User: How can a small protein cover a site where oily side chains lie among charged ones, spread over strands and loops? The target is pullulanase from Savagea, possibly a single domain of it, and the binder is an 88-residue minibinder.

Target: MEIQLKEIERIEDPTGILAGVREEVHFVVRFEDEEDELYRADGIGVRLLIHVDEQAILAHFIYETADGAILQYELDEDELQALYEHYAQNK

Starting binder: QRYVNIFLVLDIFANLKKKVDKRKDLSPEKKEAVKKIIDSKIDMVKRILESYEASKNPGAPPEYAGSISLEAFLAMFDVILDAINSSQ

Modelled complex:
């Protein structure tokens, strides 16, 4: 799995309900196996919602980079951990 | 910003449910009624994630995938606040 960090964005809660800081992290991810259902020649988009203070991924989704269509797949725990570590090294 | 991340919306609603549960000035029946309203909004937002075509934001860049308009979110939030603050 090849990981490209695209952006880290601080998220503002317009309601004031949430405690702690959230960030949204955008990746492009390329799977090497062309038989993988998530394989795309240009990769796929992954967006994480991070709770900065708890150092946790709250949610993620996967999307087509061309048009933003959300894919009905989930990354596994090892894939999510790799993305978190990449984010943590570059924040 | 005109858009808000769906997972942020869900996080806000989940936290709002927790705050409602902690309100000692609300009856158990009122807490349950408000939580049902919050769950209804949660279900509406989750349906966006379940539909491939519904998840697209026309005219928005692809990096805003999985977002709703701020106006739509605030309208949902206002319904919940009105329910919390209603005397009956």
């Amino acid at each position: 799995m090849e990981i490209q960090l695209k952006e880290i964005e601080r998220i503002e809660d317009p309601t004031g309900i949430l405690a702690g800081v959230r960030e949204e992290v955008h990746f492009v991810v390329r799977f090497e196996d062309e038989e993988d259902e998530l394989y795309r020649a240009d990769g796929i988009g992954v967006r994480l919602l991070i709770h900065v203070d708890e150092q946790a991924i709250l949610a993620h989704f996967i999307y087509e980079t061309a048009d933003g269509a959300i894919l009905q797949y989930e990354l596994d725990e090892d894939e999510l951990q790799a993305l978190y570590e990449h984010y943590a090294q570059n924040k | 910003q005109r858009y808000v991340n769906i997972f942020l919306v869900l996080d806000i609603f989940a936290n709002l449910k927790k705050k409602v549960d902690k309100r000692k000035d609300l009856s158990p029946e009122k807490k349950e009624a408000v939580k049902k309203i919050i769950d209804s909004k949660i279900d509406m937002v989750k349906r966006i994630l379940e539909s491939y075509e519904a998840s697209k934001n026309p005219g928005a860049p692809p990096e805003y995938a999985g977002s709703i308009s701020l106006e739509a979110f605030l309208a949902m939030f206002d319904v919940i606040l009105d329910a919390i603050n209603s005397s009956q």

Advisor: In general, it has to shield nonpolar surface from water while leaving charged groups either solvated or paired. Every structure and binding outcome here is computed, and none comes from measurement.

User: What happens with Phe7Val and Ala65Asn in the binder?

Advisor: This design is predicted to bind worse, so the start remains the running best. Phe7, in the first helix, originally lies against target Leu49, Ala59, His60 and Phe61, while loop residue Ala65 meets target Tyr63 and Gly68. Valine offers less nonpolar surface and asparagine adds polar bulk, but the variant cannot be placed reliably, and either change could be responsible.

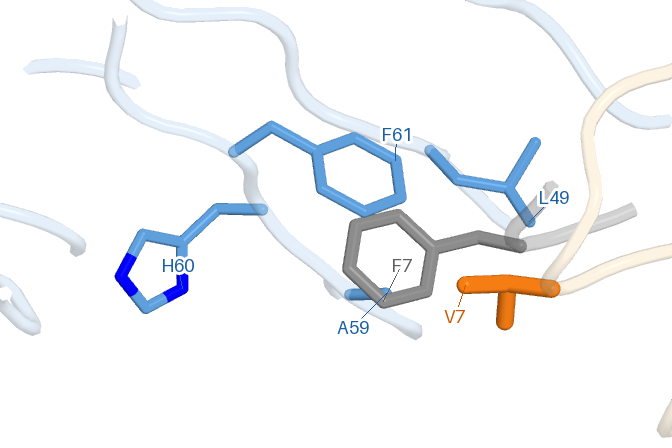
Phe7Val, with the old side chain gray, the new one orange, and target Leu49, Ala59, His60 and Phe61 blue. In every panel, a dashed line is a polar contact in that particular model; the text goes by what most predictions agree on, which may be fewer bonds.

User: And Asn15Ala with Phe77Val?

Advisor: Predicted binding is about the same, and neither change is kept. In the first helix, Asn15 rests on target Leu18, whereas alanine only grazes Ile17 and Leu18. In the third helix, Phe77 covers target Thr15 and Ile17, while valine reaches just Thr15. The lost packing appears dispensable.

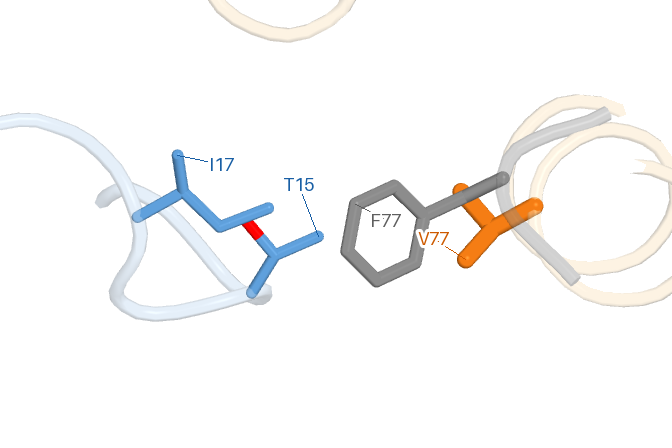
Phe77Val beside target Thr15 and Ile17.

User: What if Asn15Ala comes with Asp11Glu?

Advisor: That pair is predicted to bind better and becomes the running best. Glu11, in the first helix, preserves aspartate's salt bridge to target Arg22 and its packing against Leu18. Ala15 again makes only glancing contact. Glutamate's extra methylene may let the charges meet more comfortably, but the contacts show no clear gain, and the change is not tested alone.

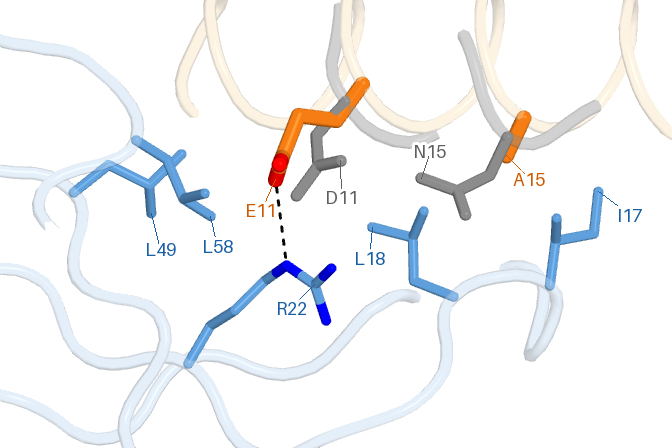
Asp11Glu and Asn15Ala with target Ile17, Leu18 and Arg22.

User: How does Ile12Val fare on that background?

Advisor: It leaves predicted binding essentially level and is not adopted. In the running best, this first-helix isoleucine touches target Asp13 and Leu18. Valine touches Ile17 and Leu18, and binder Leu74 gains contact with target Pro14. Both side chains are branched and nonpolar, which may explain the tolerance.

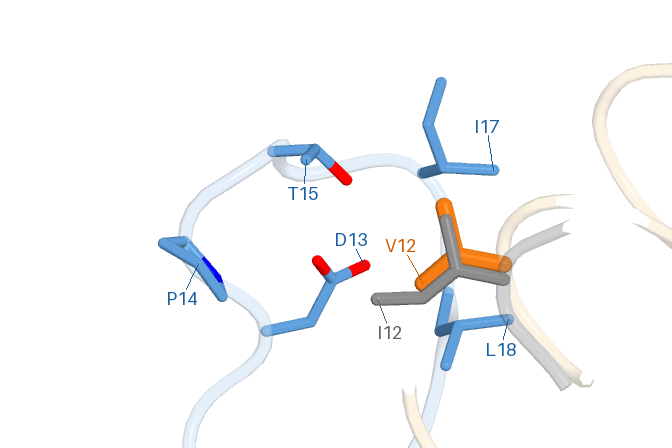
Ile12Val near target Asp13, Pro14, Ile17 and Leu18.

User: What about Pro62Ser?

Advisor: Binding is predicted to be worse, so proline stays. From a binder loop, Pro62 nestles against target Thr65 and Asp67. Serine merely brushes those residues and their neighbors. A small polar side chain probably supplies too little surface to maintain this contact between loops.

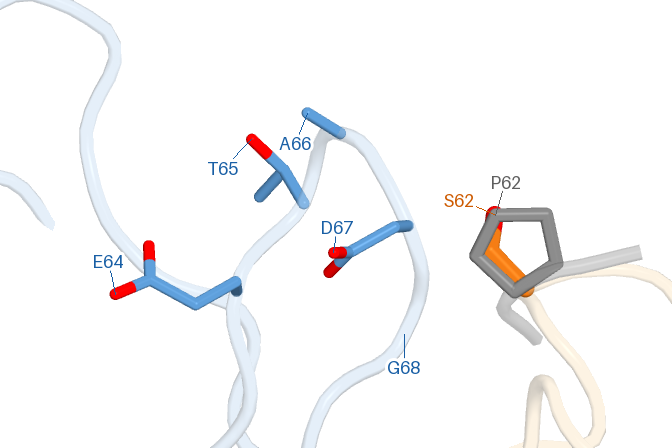
Pro62Ser beside target Thr65, Asp67 and Gly68.

User: What do Val4Tyr and Leu8Phe do?

Advisor: Together they give a design predicted to bind better, and both carry forward. Val4, on the binder's strand, has no consistent partner, but tyrosine lies against target Ile11 and Pro14 and hydrogen-bonds to the Glu12 backbone. In the first helix, Phe8 retains leucine's contacts with target Ile11 and Leu18 and adds Asp13, Arg22 and Leu49.

Binder Gln1 also gains packing with target Ile11 and a hydrogen bond to the Glu12 backbone, and binder Asn5 settles against target Glu24, although binder Ile12 leaves target Asp13. The larger rings plausibly fill unused space, but their separate contributions are unknown.

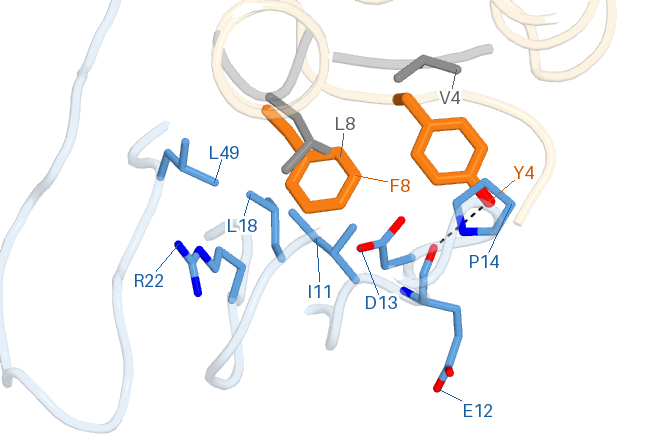
Val4Tyr and Leu8Phe among target Ile11, Glu12, Pro14, Leu18, Arg22 and Leu49.

User: And Glu11Ala with Ala65Phe?

Advisor: The prediction is far worse binding, and both are discarded. No dependable arrangement of the complex emerges. Ala11 cannot form glutamate's salt bridge with target Arg22, and Phe65 might crowd target Tyr63 and Gly68, where alanine fits. Either could account for the decline.

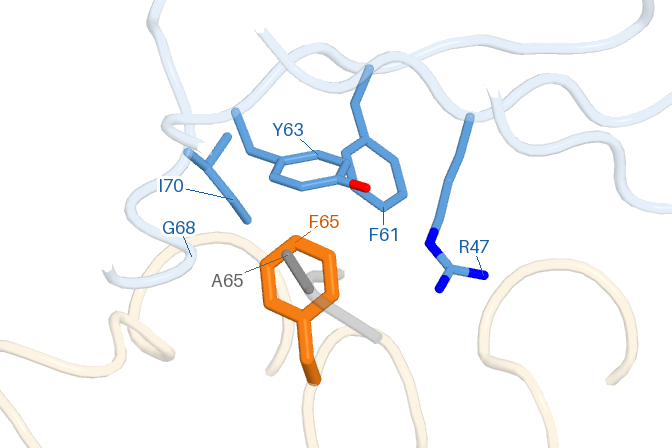
Ala65Phe with target Arg47, Tyr63, Gly68 and Ile70.

User: How about Phe7Arg and Ser55Ile?

Advisor: This combination is predicted to bind worse, leaving the running best in place. Arg7 still meets target Ala59 and Phe61, but brings a charge to a nonpolar patch. Loop residue Ser55 touches target Ile70 and hydrogen-bonds to its backbone, while isoleucine, lacking a hydroxyl, makes no lasting contact. Among other shifts, binder Gln1 loses its hydrogen bond to target Glu12. The penalty cannot be assigned to one change.

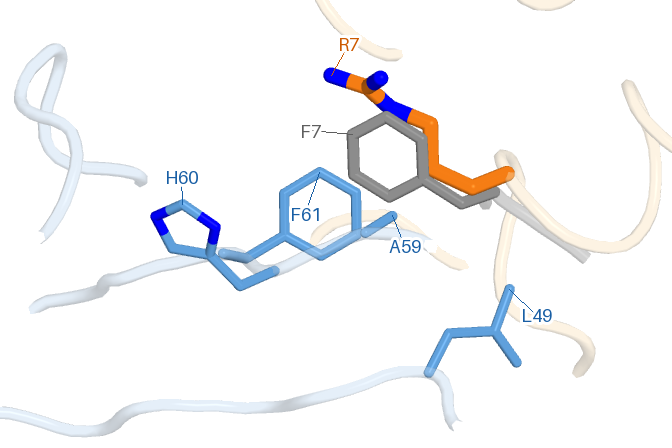
Phe7Arg facing target Leu49, Ala59, His60 and Phe61.

User: What comes of Gln1Leu with Phe8Arg?

Advisor: Far worse binding is predicted, so neither is retained. The model finds no trustworthy placement, leaving only the old contacts to reason from. At the binder's tip, Gln1 meets target Ile11 and the Glu12 backbone, and leucine has no side-chain hydrogen-bonding group. Arg8 would put positive charge among target Ile11, Leu18 and Leu49, next to Arg22, which is probably unfavorable.

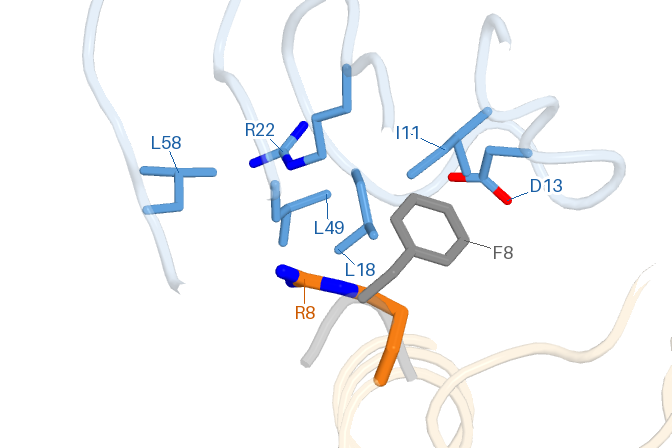
Phe8Arg amid target Ile11, Leu18, Arg22 and Leu49.

User: What does Glu53Lys do alone?

Advisor: It is predicted to bind better and joins the running best. Glu53, in the second helix, has no persistent target contact, whereas lysine lies along target Ile70 and Gln72. Neighboring binder Tyr52 trades packing against target Ala69 for Ile70, and their backbones form a hydrogen bond. Lysine's long hydrocarbon stem may suit this surface. Its charge could also complement the acidic target, though no salt bridge appears.

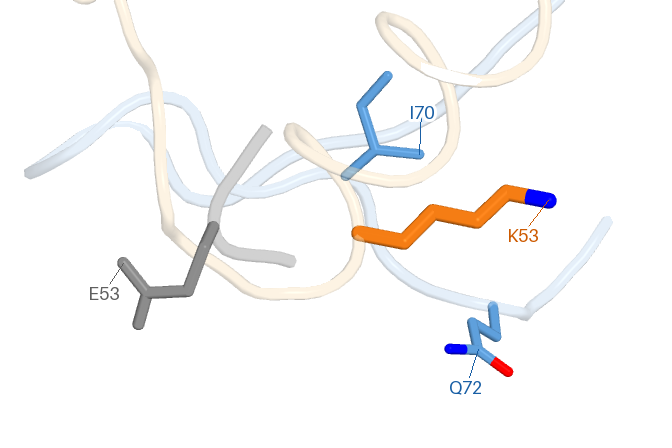
Glu53Lys by target Ile70 and Gln72, with the old binder superimposed on the new pose.

User: And Phe7Tyr?

Advisor: There is little difference in predicted binding, and Phe7 stays. Both rings rest on target Ala59 and Phe61, so the added hydroxyl seems to be accommodated without contributing anything.

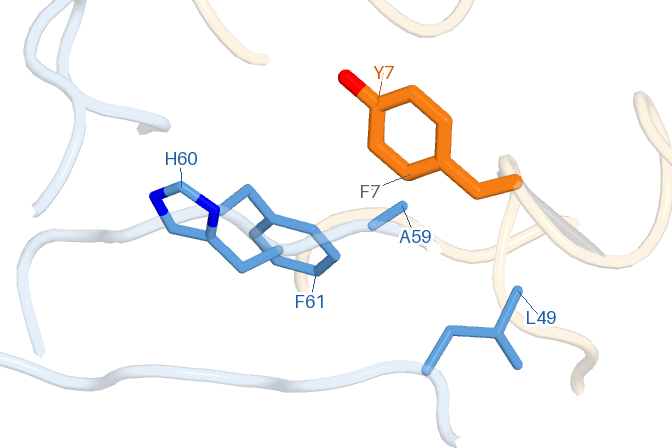
Phe7Tyr next to target Leu49, Ala59, His60 and Phe61.

User: What about Leu16Ile plus Pro62Gln?

Advisor: The design is predicted to bind about as well as the running best, which stands. Either isomer at first-helix position 16 touches target Ile17. Pro62 here contacts target Asp67, while glutamine contacts Thr65. Unlike serine, glutamine may be long enough to stay against the target loop, suggesting that proline's ring is not essential.

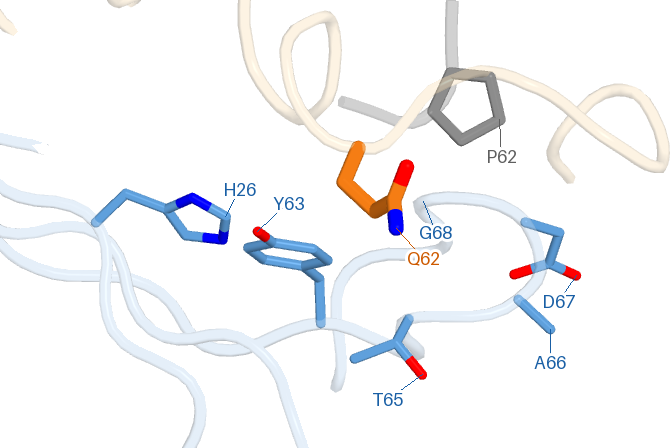
Pro62Gln near target Tyr63, Thr65 and Asp67.

User: How does Glu11Pro turn out?

Advisor: It is predicted to bind far worse and is dropped. Glutamate pairs with target Arg22 and leans on Leu18, but the proline variant has no reliable bound structure. Proline removes both the charge and a backbone hydrogen-bond donor, so a lost salt bridge and a distorted helix are both plausible causes.

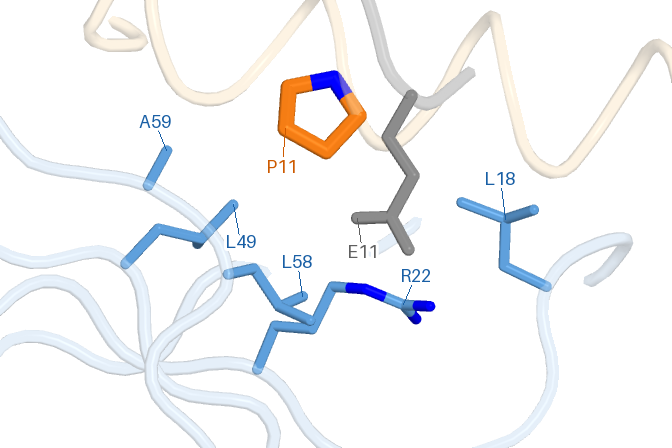
Glu11Pro with target Leu18, Arg22 and Leu49.

User: And Glu11Lys together with Lys53Leu?

Advisor: Predicted binding is again far worse, so Glu11 and Lys53 remain. The binder's position is uncertain, but Lys11 would face target Arg22 with a like charge, and Leu53 replaces the lysine lying against target Ile70 and Gln72. Their effects are entangled, although every design lacking an acid at binder position 11 fares badly.

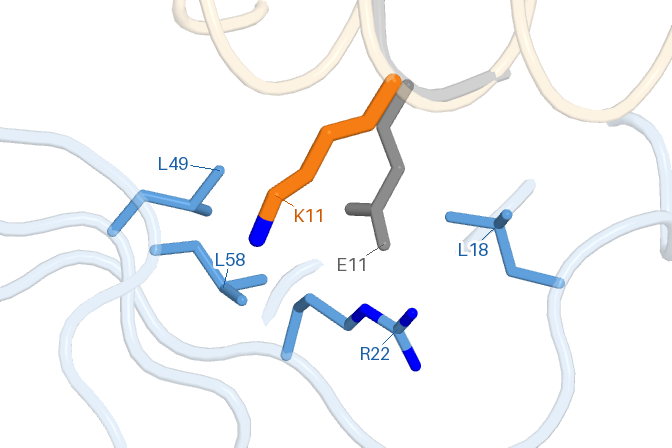
Glu11Lys near target Leu18 and Arg22, with the variant superimposed on the earlier design's pose.

User: What happens with Leu70Arg?

Advisor: Predicted binding hardly moves, and leucine is kept. Old and new side chains at this third-helix position only skim target Pro14. At the interface's edge, arginine can probably keep its charge in water.

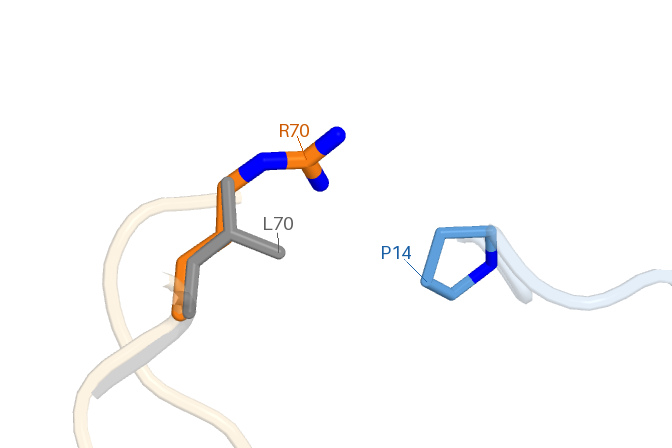
Leu70Arg beside target Pro14.

User: What about Phe77Val by itself?

Advisor: It is predicted to bind much the same and is not carried forward. Valine keeps target Thr15 but gives up Ile17. Meanwhile, binder Ala15 gains contact with target Ile17, and binder Phe73 loses target Thr15. This patch apparently tolerates some redistribution of packing.

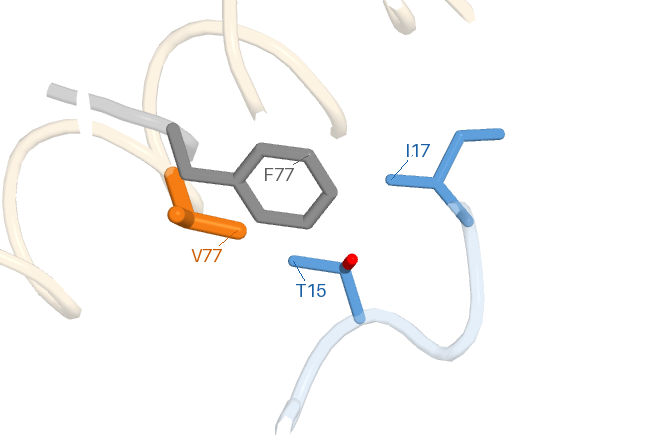
Phe77Val with target Thr15 and Ile17.

User: And Asn57Ala with Tyr64Trp?

Advisor: The prediction shows no appreciable change in binding, so the running best holds. These loop residues lightly touch target Asp67 and Arg47, respectively, and neither replacement finds a stable partner. Binder Pro62 exchanges packing against target Asp67 for a hydrogen bond from its backbone to target Arg47. Both changed positions seem peripheral.

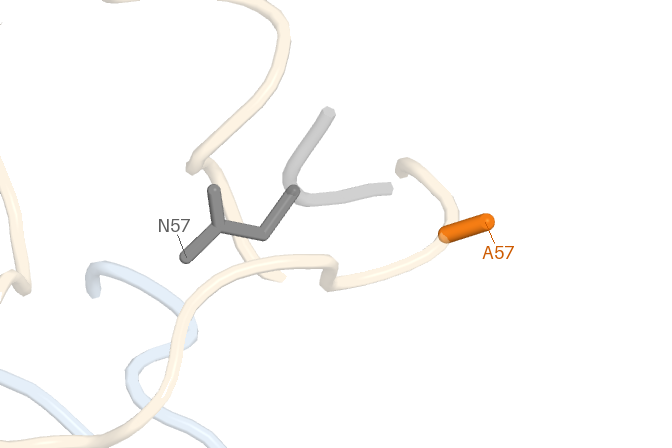
Asn57Ala, with the old binder superimposed on the new pose and no target residue near enough to draw.

User: Which design is best overall?

Advisor: The one carrying Val4Tyr, Leu8Phe, Asp11Glu, Asn15Ala and Glu53Lys. It is predicted to bind far better than the start, with a confidently modelled interface.

Final binder: QRYYNIFFVLEIFAALKKKVDKRKDLSPEKKEAVKKIIDSKIDMVKRILESYKASKNPGAPPEYAGSISLEAFLAMFDVILDAINSSQ

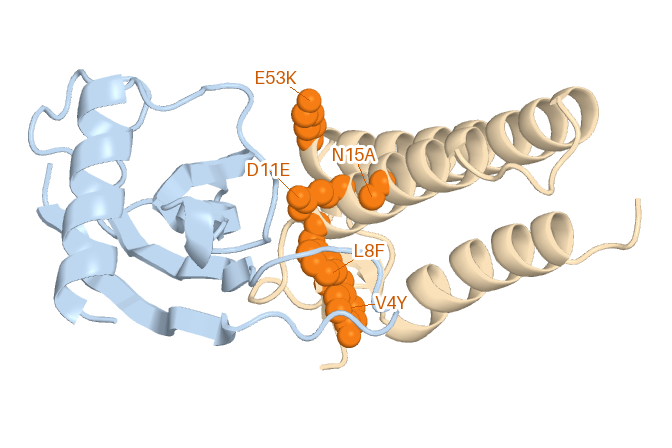
The whole final complex, with the target pale blue, the binder pale orange, and side chains that differ from the start as orange spheres.

User: What does this target want from a binder?

Advisor: The predictions favor aromatic residues at binder positions 4 and 8, supported as a pair, covering the region around target Ile11, Pro14 and Leu18. They also favor an acid at binder position 11 opposite target Arg22, glutamate in the best design, and phenylalanine or tyrosine at position 7 against target Ala59 and Phe61.

Across the site, they favor binder Lys53 along target Ile70 and Gln72, with binder Tyr52 pairing backbones with that isoleucine. Binder position 62 appears to need enough side chain to reach the target loop, as proline or glutamine does. Positions 12, 16, 57, 64, 70 and 77 tolerate the replacements tried.

In the binder, the predictions argue against proline at 11 and serine at 62. With less certainty, because the changes come in pairs, they also discourage otherwise removing or reversing the charge at 11, arginine at 7 or 8, valine at 7, isoleucine at 55, and enlarging Ala65.